Biochemist: The target is an endonuclease/exonuclease/phosphatase domain-containing protein from the BOP clade, possibly just one domain of it.

Target sequence: MNCLSWNCRGGGNVATVRDLCALVRAHNPLIVFLCETRQKCDRMKRLCSRLGLKGFAGSDSDGFSGGLALFWHESLFGYSGN

Starting minibinder, 80 residues: MKQIKIILADENGKIYRVKVSMDENDSGLSIIIEVMKSYYKYFLPSLPKKARKKKKKELAKILKEVEEQFNLEVVEKLLN

Backbone model:
Amino acid sequence: MNCLSWNCRGGGNVATVRDLCALVRAHNPLIVFLCETRQKCDRMKRLCSRLGLKGFAGSDSDGFSGGLALFWHESLFGYSGN
Amino acid sequence: MKQIKIILADENGKIYRVKVSMDENDSGLSIIIEVMKSYYKYFLPSLPKKARKKKKKELAKILKEVEEQFNLEVVEKLLN
Repeated sequence: MNCLSWNCRGGGNVATVRDLCALVRAHNPLIVFLCETRQKCDRMKRLCSRLGLKGFAGSDSDGFSGGLALFWHESLFGYSGN
Repeated sequence: MKQIKIILADENGKIYRVKVSMDENDSGLSIIIEVMKSYYKYFLPSLPKKARKKKKKELAKILKEVEEQFNLEVVEKLLN
């Protein structure tokens, strides 16, 4: 099982989103955790469909720093570790 | 024991690969917590003290939101 965590320094940037999508395709992670998005979580939530991950939780940036976005695959809701 | 692979990428695109062993009974929520802990544990010391404290509070808030979503999903499936 693969998980991805990335300090992306601006999750609204087109180049950053492209690179994120490449990492997701390469590793097929069930969880993606982004730090320093510098975006509102509503904007980051829009990436769910591009990443193929239905679960989302996030924290807004103040515009200069911060911002967290967490995405997870819906299969984790029933995951037991068996 | 089960292993999860965490791929950490810093702001410069440098990749770190970490394997974490977890108990068989660990839940999907436990995996999410481990991913978040691993990233902040690895990069948290590089932040100013005030920023570290703020990030820890944000992490706790996000975990409560995640836990609530896990509980609601289970309830909604039982009611359908």

How do they fit together?

Structural biologist: The structures and outcomes here are all computed rather than measured, with binding predicted from how a model rates the interface. The binder's first strand pairs with the target's, K5, I7 and A9 making backbone hydrogen bonds along target M1 to N7. Its first helix covers target I31, F33 and C35, and its second runs past target G58, S59 and L68 toward W72 and F77.

Biochemist: The first substitution is I7T. Binder I7 hydrogen-bonds to the backbone of target C3 and S5 and touches L4 and H27. What happens?

Structural biologist: The mutant comes out ahead in the prediction and becomes the current lead. T7 keeps the strand pairing and target L4 but leaves H27. Threonine, like isoleucine, is beta-branched and suits a strand, though the contacts don't explain the gain.

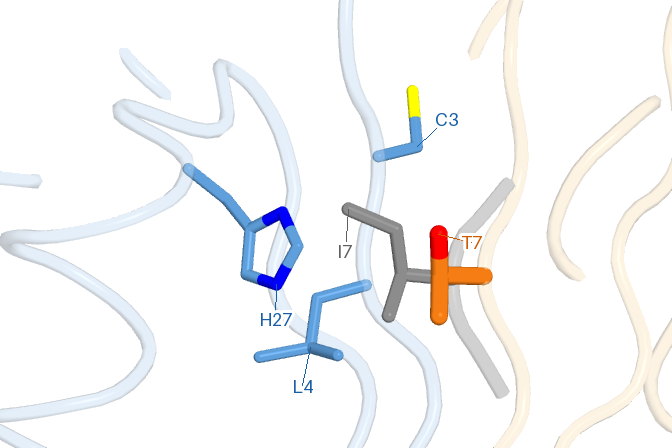
I7T beside target C3, L4 and H27, with the old side chain gray, the new one orange and target residues blue. Dashes in these pictures mark polar contacts in a single prediction; a bond that most other predictions lack is treated as absent in the text.

Biochemist: What about K2L, A9I and F43L together? Binder K2 grazes target Y79, A9 pairs with S5 and N7 and touches W6, and F43 rests on C35.

Structural biologist: The calculation favors this mutant, so all three carry forward. L2 meets target M1 and Y79, I9 adds L4 and L23, and L43 only brushes S5 and C35. More buried nonpolar surface may help, but no single substitution can take the credit.

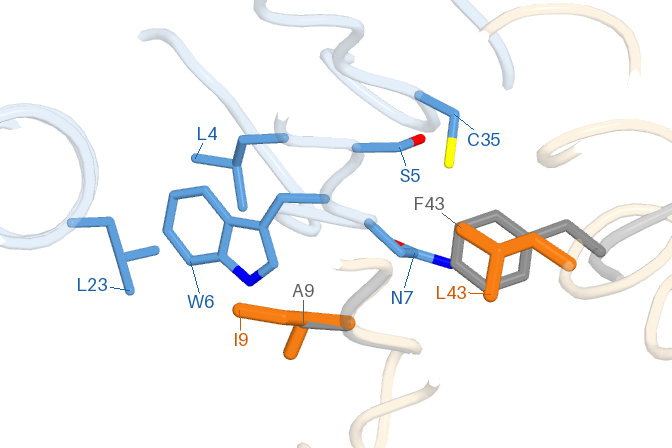
A9I and F43L with target L4, S5, W6, N7, L23 and C35.

Biochemist: Binder K5 makes backbone hydrogen bonds to target M1 and C3. How does K5M fare?

Structural biologist: It scores level with the current lead, which stays. M5 makes the same bonds, suggesting that the backbone does the work here.

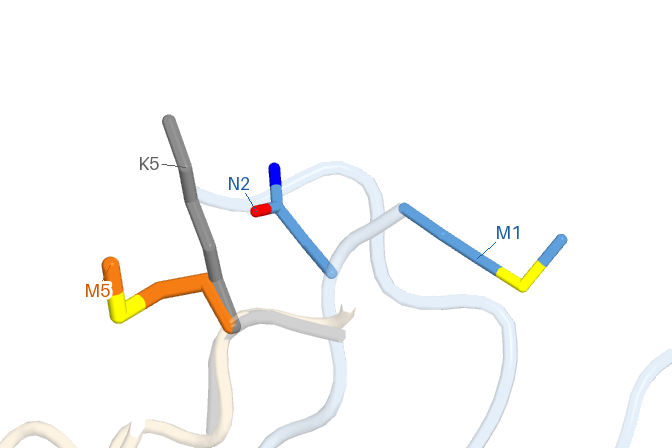
K5M near target M1 and N2.

Biochemist: In the second helix, I62 lies against target G58, S59 and L68. And I62R?

Structural biologist: That mutant is expected to be a far weaker binder. R62 hydrogen-bonds to target S59 and still touches L68, but binder K55 and E58 lose packing against L68 and S59, respectively. A long, charged side chain probably fits poorly where the helix lies so close.

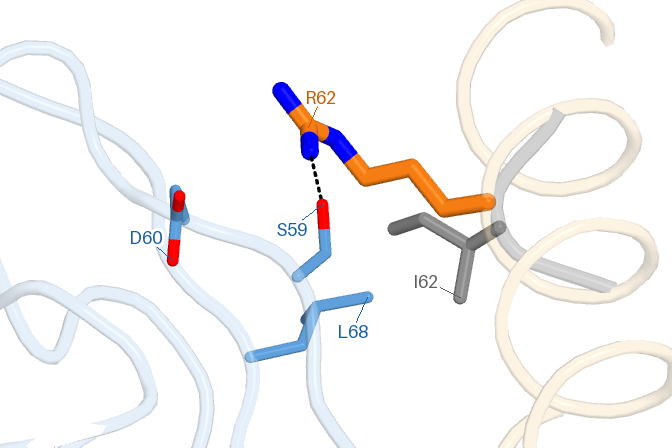
I62R with target S59, D60 and L68, the old binder overlaid on the new pose.

Biochemist: D10H changes a strand residue that only skims target N7. Does it matter?

Structural biologist: It falls behind in the prediction. H10 skims target N7 too, and binder E11 gains a hydrogen bond there, so the contacts leave the drop unexplained.

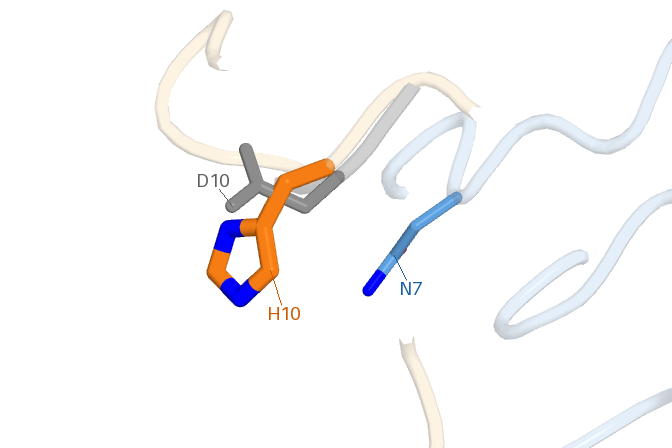
D10H beside target N7.

Biochemist: Now take E11A, E58D and E65D. Binder E11 touches target N7 and R9, E58 hydrogen-bonds to S59, and E65 is marginally near A57 and G58.

Structural biologist: The calculation sees little difference, and none is kept. A11 retains both neighbors and adds a backbone hydrogen bond to target R9. D58 touches S59 without the hydrogen bond, and D65 stays peripheral. Either these glutamates matter little or the effects cancel.

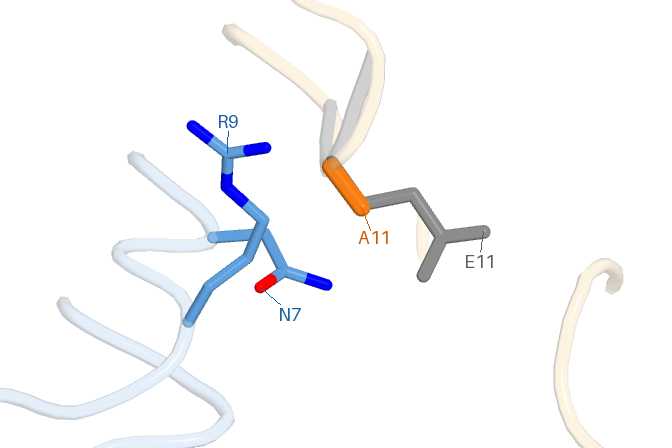
E11A with target N7 and R9.

Biochemist: Binder D26, in a loop, shares a backbone hydrogen bond with target G81. What does D26N do?

Structural biologist: Predicted binding is essentially unchanged, so D26 stays. Asparagine keeps the bond, which apparently doesn't need the charge.

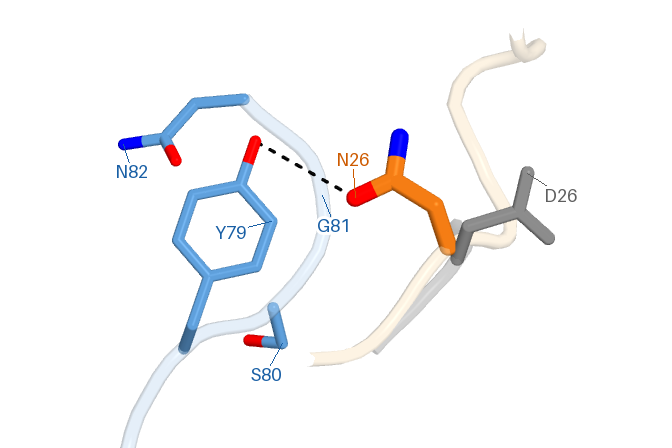
D26N near target Y79, S80, G81 and N82.

Biochemist: How about K55N, I62K and F70M? Binder K55 touches target L68, I62 covers G58, S59 and L68, and F70 nestles among W72, L76 and F77.

Structural biologist: This mutant scores below the current lead. N55 hardly reaches the target, K62 trades its packing for a hydrogen bond to the backbone of target G58, and M70 merely grazes W72. Lost hydrophobic contact is the likely cost, though the blame can't be apportioned.

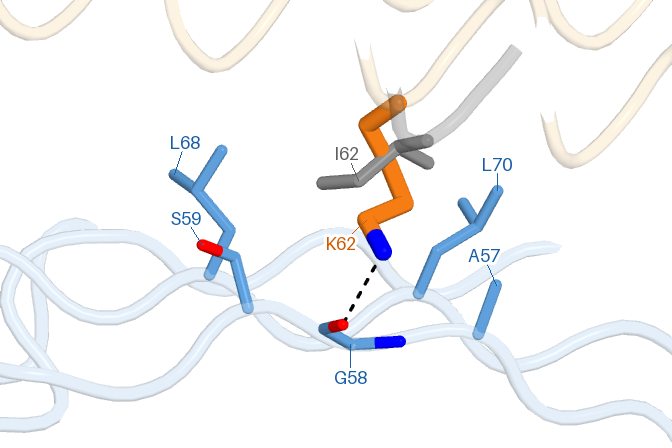
I62K with target A57, G58, S59, L68 and L70.

Biochemist: Then come L8A, E58Y and E73L. Binder L8 touches target S5, E58 bonds to S59, and E73 leans on F77.

Structural biologist: The combination is disfavored by the calculation. L73 keeps target F77, but A8 and Y58 make only faint contact, and binder K55 and L59 come away from target L68. That loosening may be responsible, but no substitution is isolated.

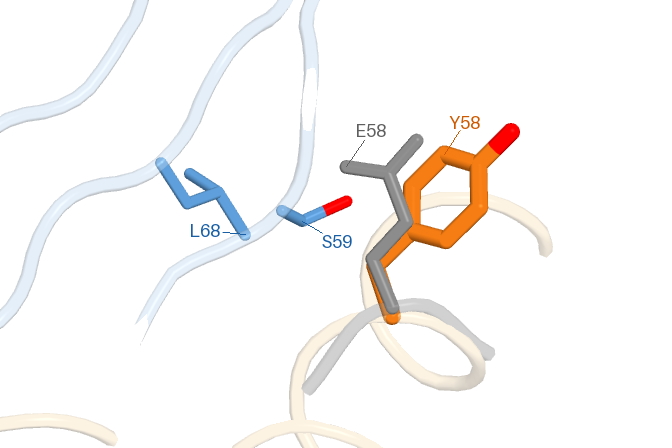
E58Y near target S59 and L68.

Biochemist: Binder I31 sits against the target's M1, I31 and Y79. What comes of I31R?

Structural biologist: It roughly ties in the prediction and isn't adopted. R31 loses target I31 but keeps M1 and Y79. Perhaps its aliphatic stem supplies that contact while the charge reaches solvent.

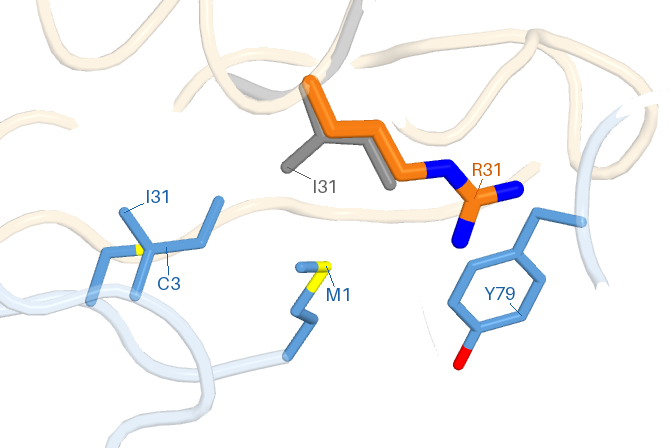
Binder I31R with target M1, C3, I31 and Y79.

Biochemist: L44, in the binder's first helix, has no consistent contact with the target. And L44A?

Structural biologist: This one is expected to be a stronger binder and takes over as the current lead. A44 makes no steady contact either, and binder L59 loses target L68. The contacts offer no explanation; an indirect effect on how the helices settle is possible.

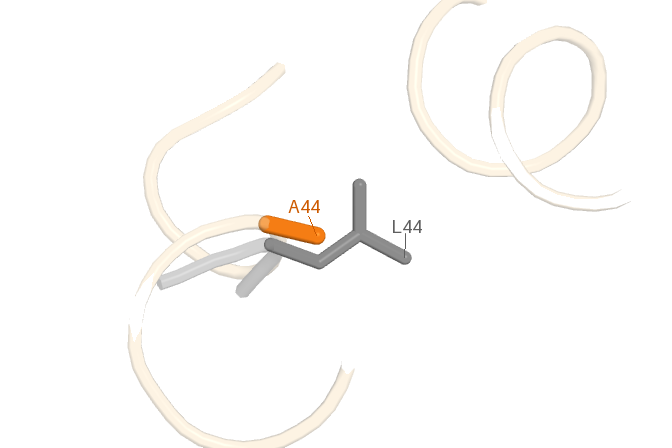
L44A, with no target residue near enough to draw.

Biochemist: Binder Y39 lies over target F33 and C35. How does Y39T compare?

Structural biologist: It comes out behind in the prediction. T39 keeps target F33 and hydrogen-bonds to S5, but loses C35. The small polar side chain probably can't replace the ring's coverage of this hydrophobic patch.

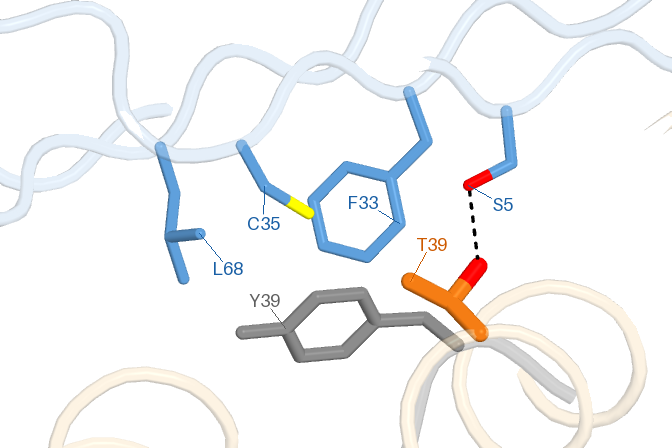
Y39T with target S5, F33, C35 and L68.

Biochemist: What about V66L, where the binder's valine touches target W72?

Structural biologist: The calculation has no real preference, so valine stays. L66 also touches target W72, while binder I32 shifts from W72 to L70. There seems to be room for either aliphatic residue.

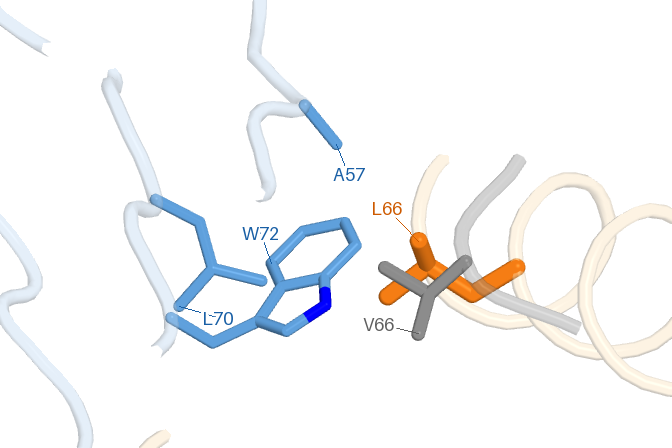
V66L with target A57, L70 and W72.

Biochemist: Back to binder I62, against target G58, S59 and L68. What does I62V do?

Structural biologist: It scores about even with the current lead and isn't kept. V62 touches target A57 and G58 instead. Set beside arginine and lysine, this suggests that being compact and nonpolar matters more than the exact contacts.

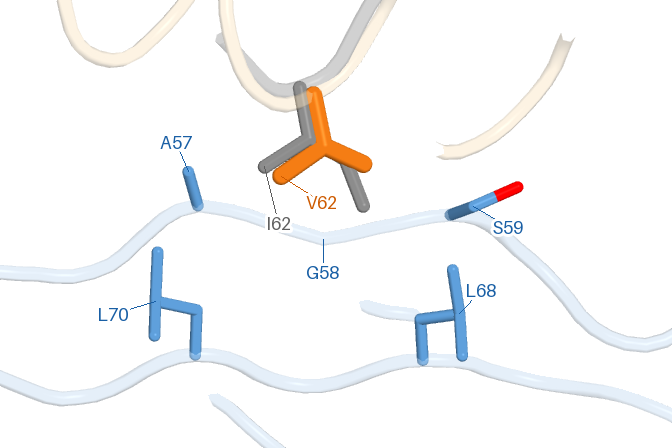
I62V with target A57, G58, S59, L68 and L70.

Biochemist: Binder I9 contacts target L4, W6 and L23 while pairing with S5 and N7. What happens with I9T?

Structural biologist: The mutant is expected to be a weaker binder. T9 keeps the pairing and target W6 but loses L4 and L23, and binder T7 loses L4 and H27. Threonine is probably too small and polar to fill this site.

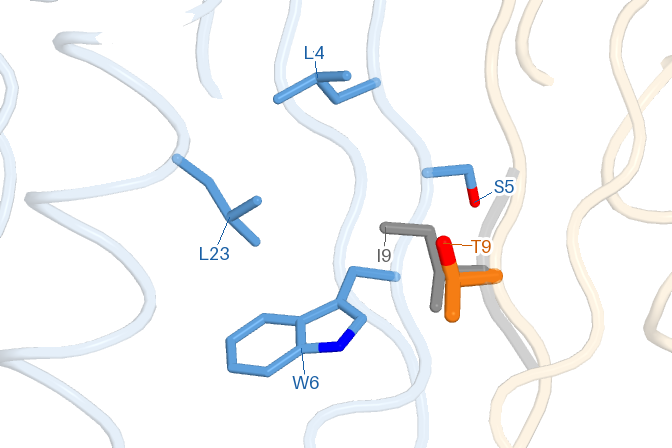
I9T with target L4, S5, W6 and L23.

Biochemist: And I9Y, replacing that same isoleucine against target L4, W6 and L23?

Structural biologist: It is on a par in the prediction, so I9 remains. Y9 keeps all three contacts and the pairing, and adds a hydrogen bond to target H27 with no net benefit. Covering the hydrophobic cluster seems to be what counts.

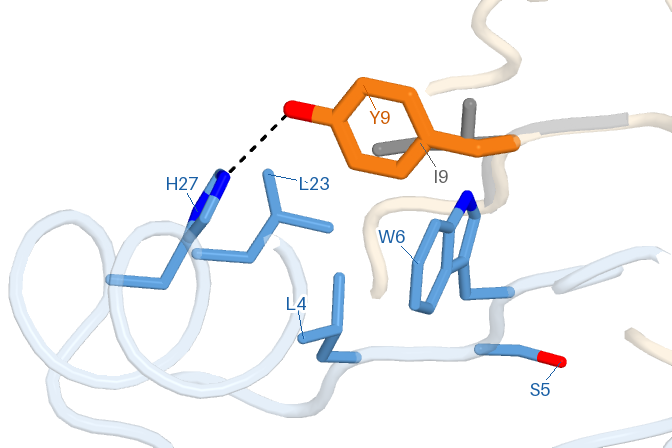
I9Y with target L4, S5, W6, L23 and H27.

Biochemist: Binder T7 pairs with target C3 and S5 and now touches both L4 and H27. What does reverting it with T7I do?

Structural biologist: The two score alike, and T7 stays. I7 makes the same contacts. Threonine's earlier advantage may therefore depend on the surrounding sequence, and isn't a general rule.

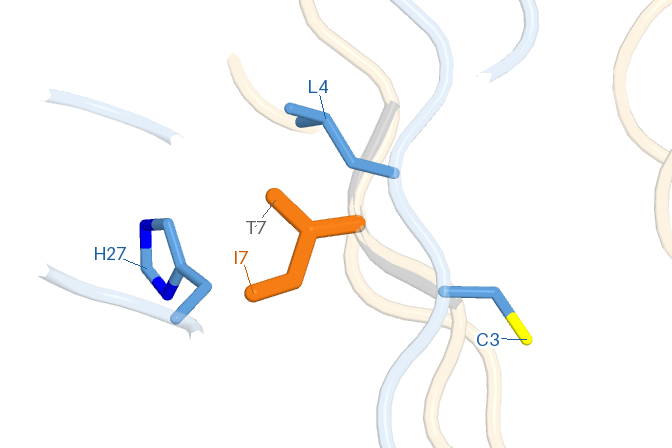
T7I with target C3, L4 and H27.

Biochemist: Which design is best overall?

Structural biologist: The one carrying K2L, I7T, A9I, F43L and L44A. It scores far above the start, with a confidently predicted interface.

Final sequence: MLQIKITLIDENGKIYRVKVSMDENDSGLSIIIEVMKSYYKYLAPSLPKKARKKKKKELAKILKEVEEQFNLEVVEKLLN

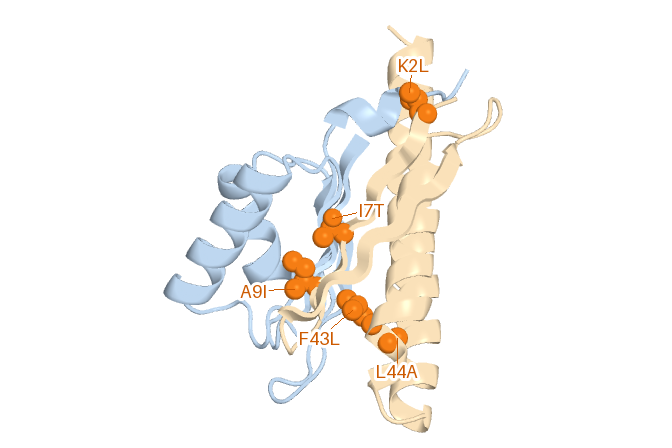
The final complex, with the target pale blue, the binder pale orange and side chains that differ from the start as orange spheres.

Biochemist: So what does this target want from a binder?

Structural biologist: The predictions favor a strand whose positions 5, 7 and 9 pair with the backbone of target M1 to N7. Position 5 accepts lysine or methionine, and position 7 threonine or isoleucine. Position 9 does best with a sizable hydrophobic side chain, isoleucine or tyrosine, reaching target L4, W6 and L23.

On the helices, they favor tyrosine over threonine at 39, covering target F33 and C35, a compact aliphatic residue at 62 against G58, and valine or leucine at 66 against W72. Binder F70 spans target W72, L76 and F77 and looks worth keeping, though it is never varied alone. Away from the interface, alanine is preferred to leucine at 44.

The predictions argue against histidine at 10, small polar residues at 9 or 39, and above all a long, charged side chain at 62. At both 39 and 62, a new hydrogen bond doesn't appear to repay the nonpolar contact given up.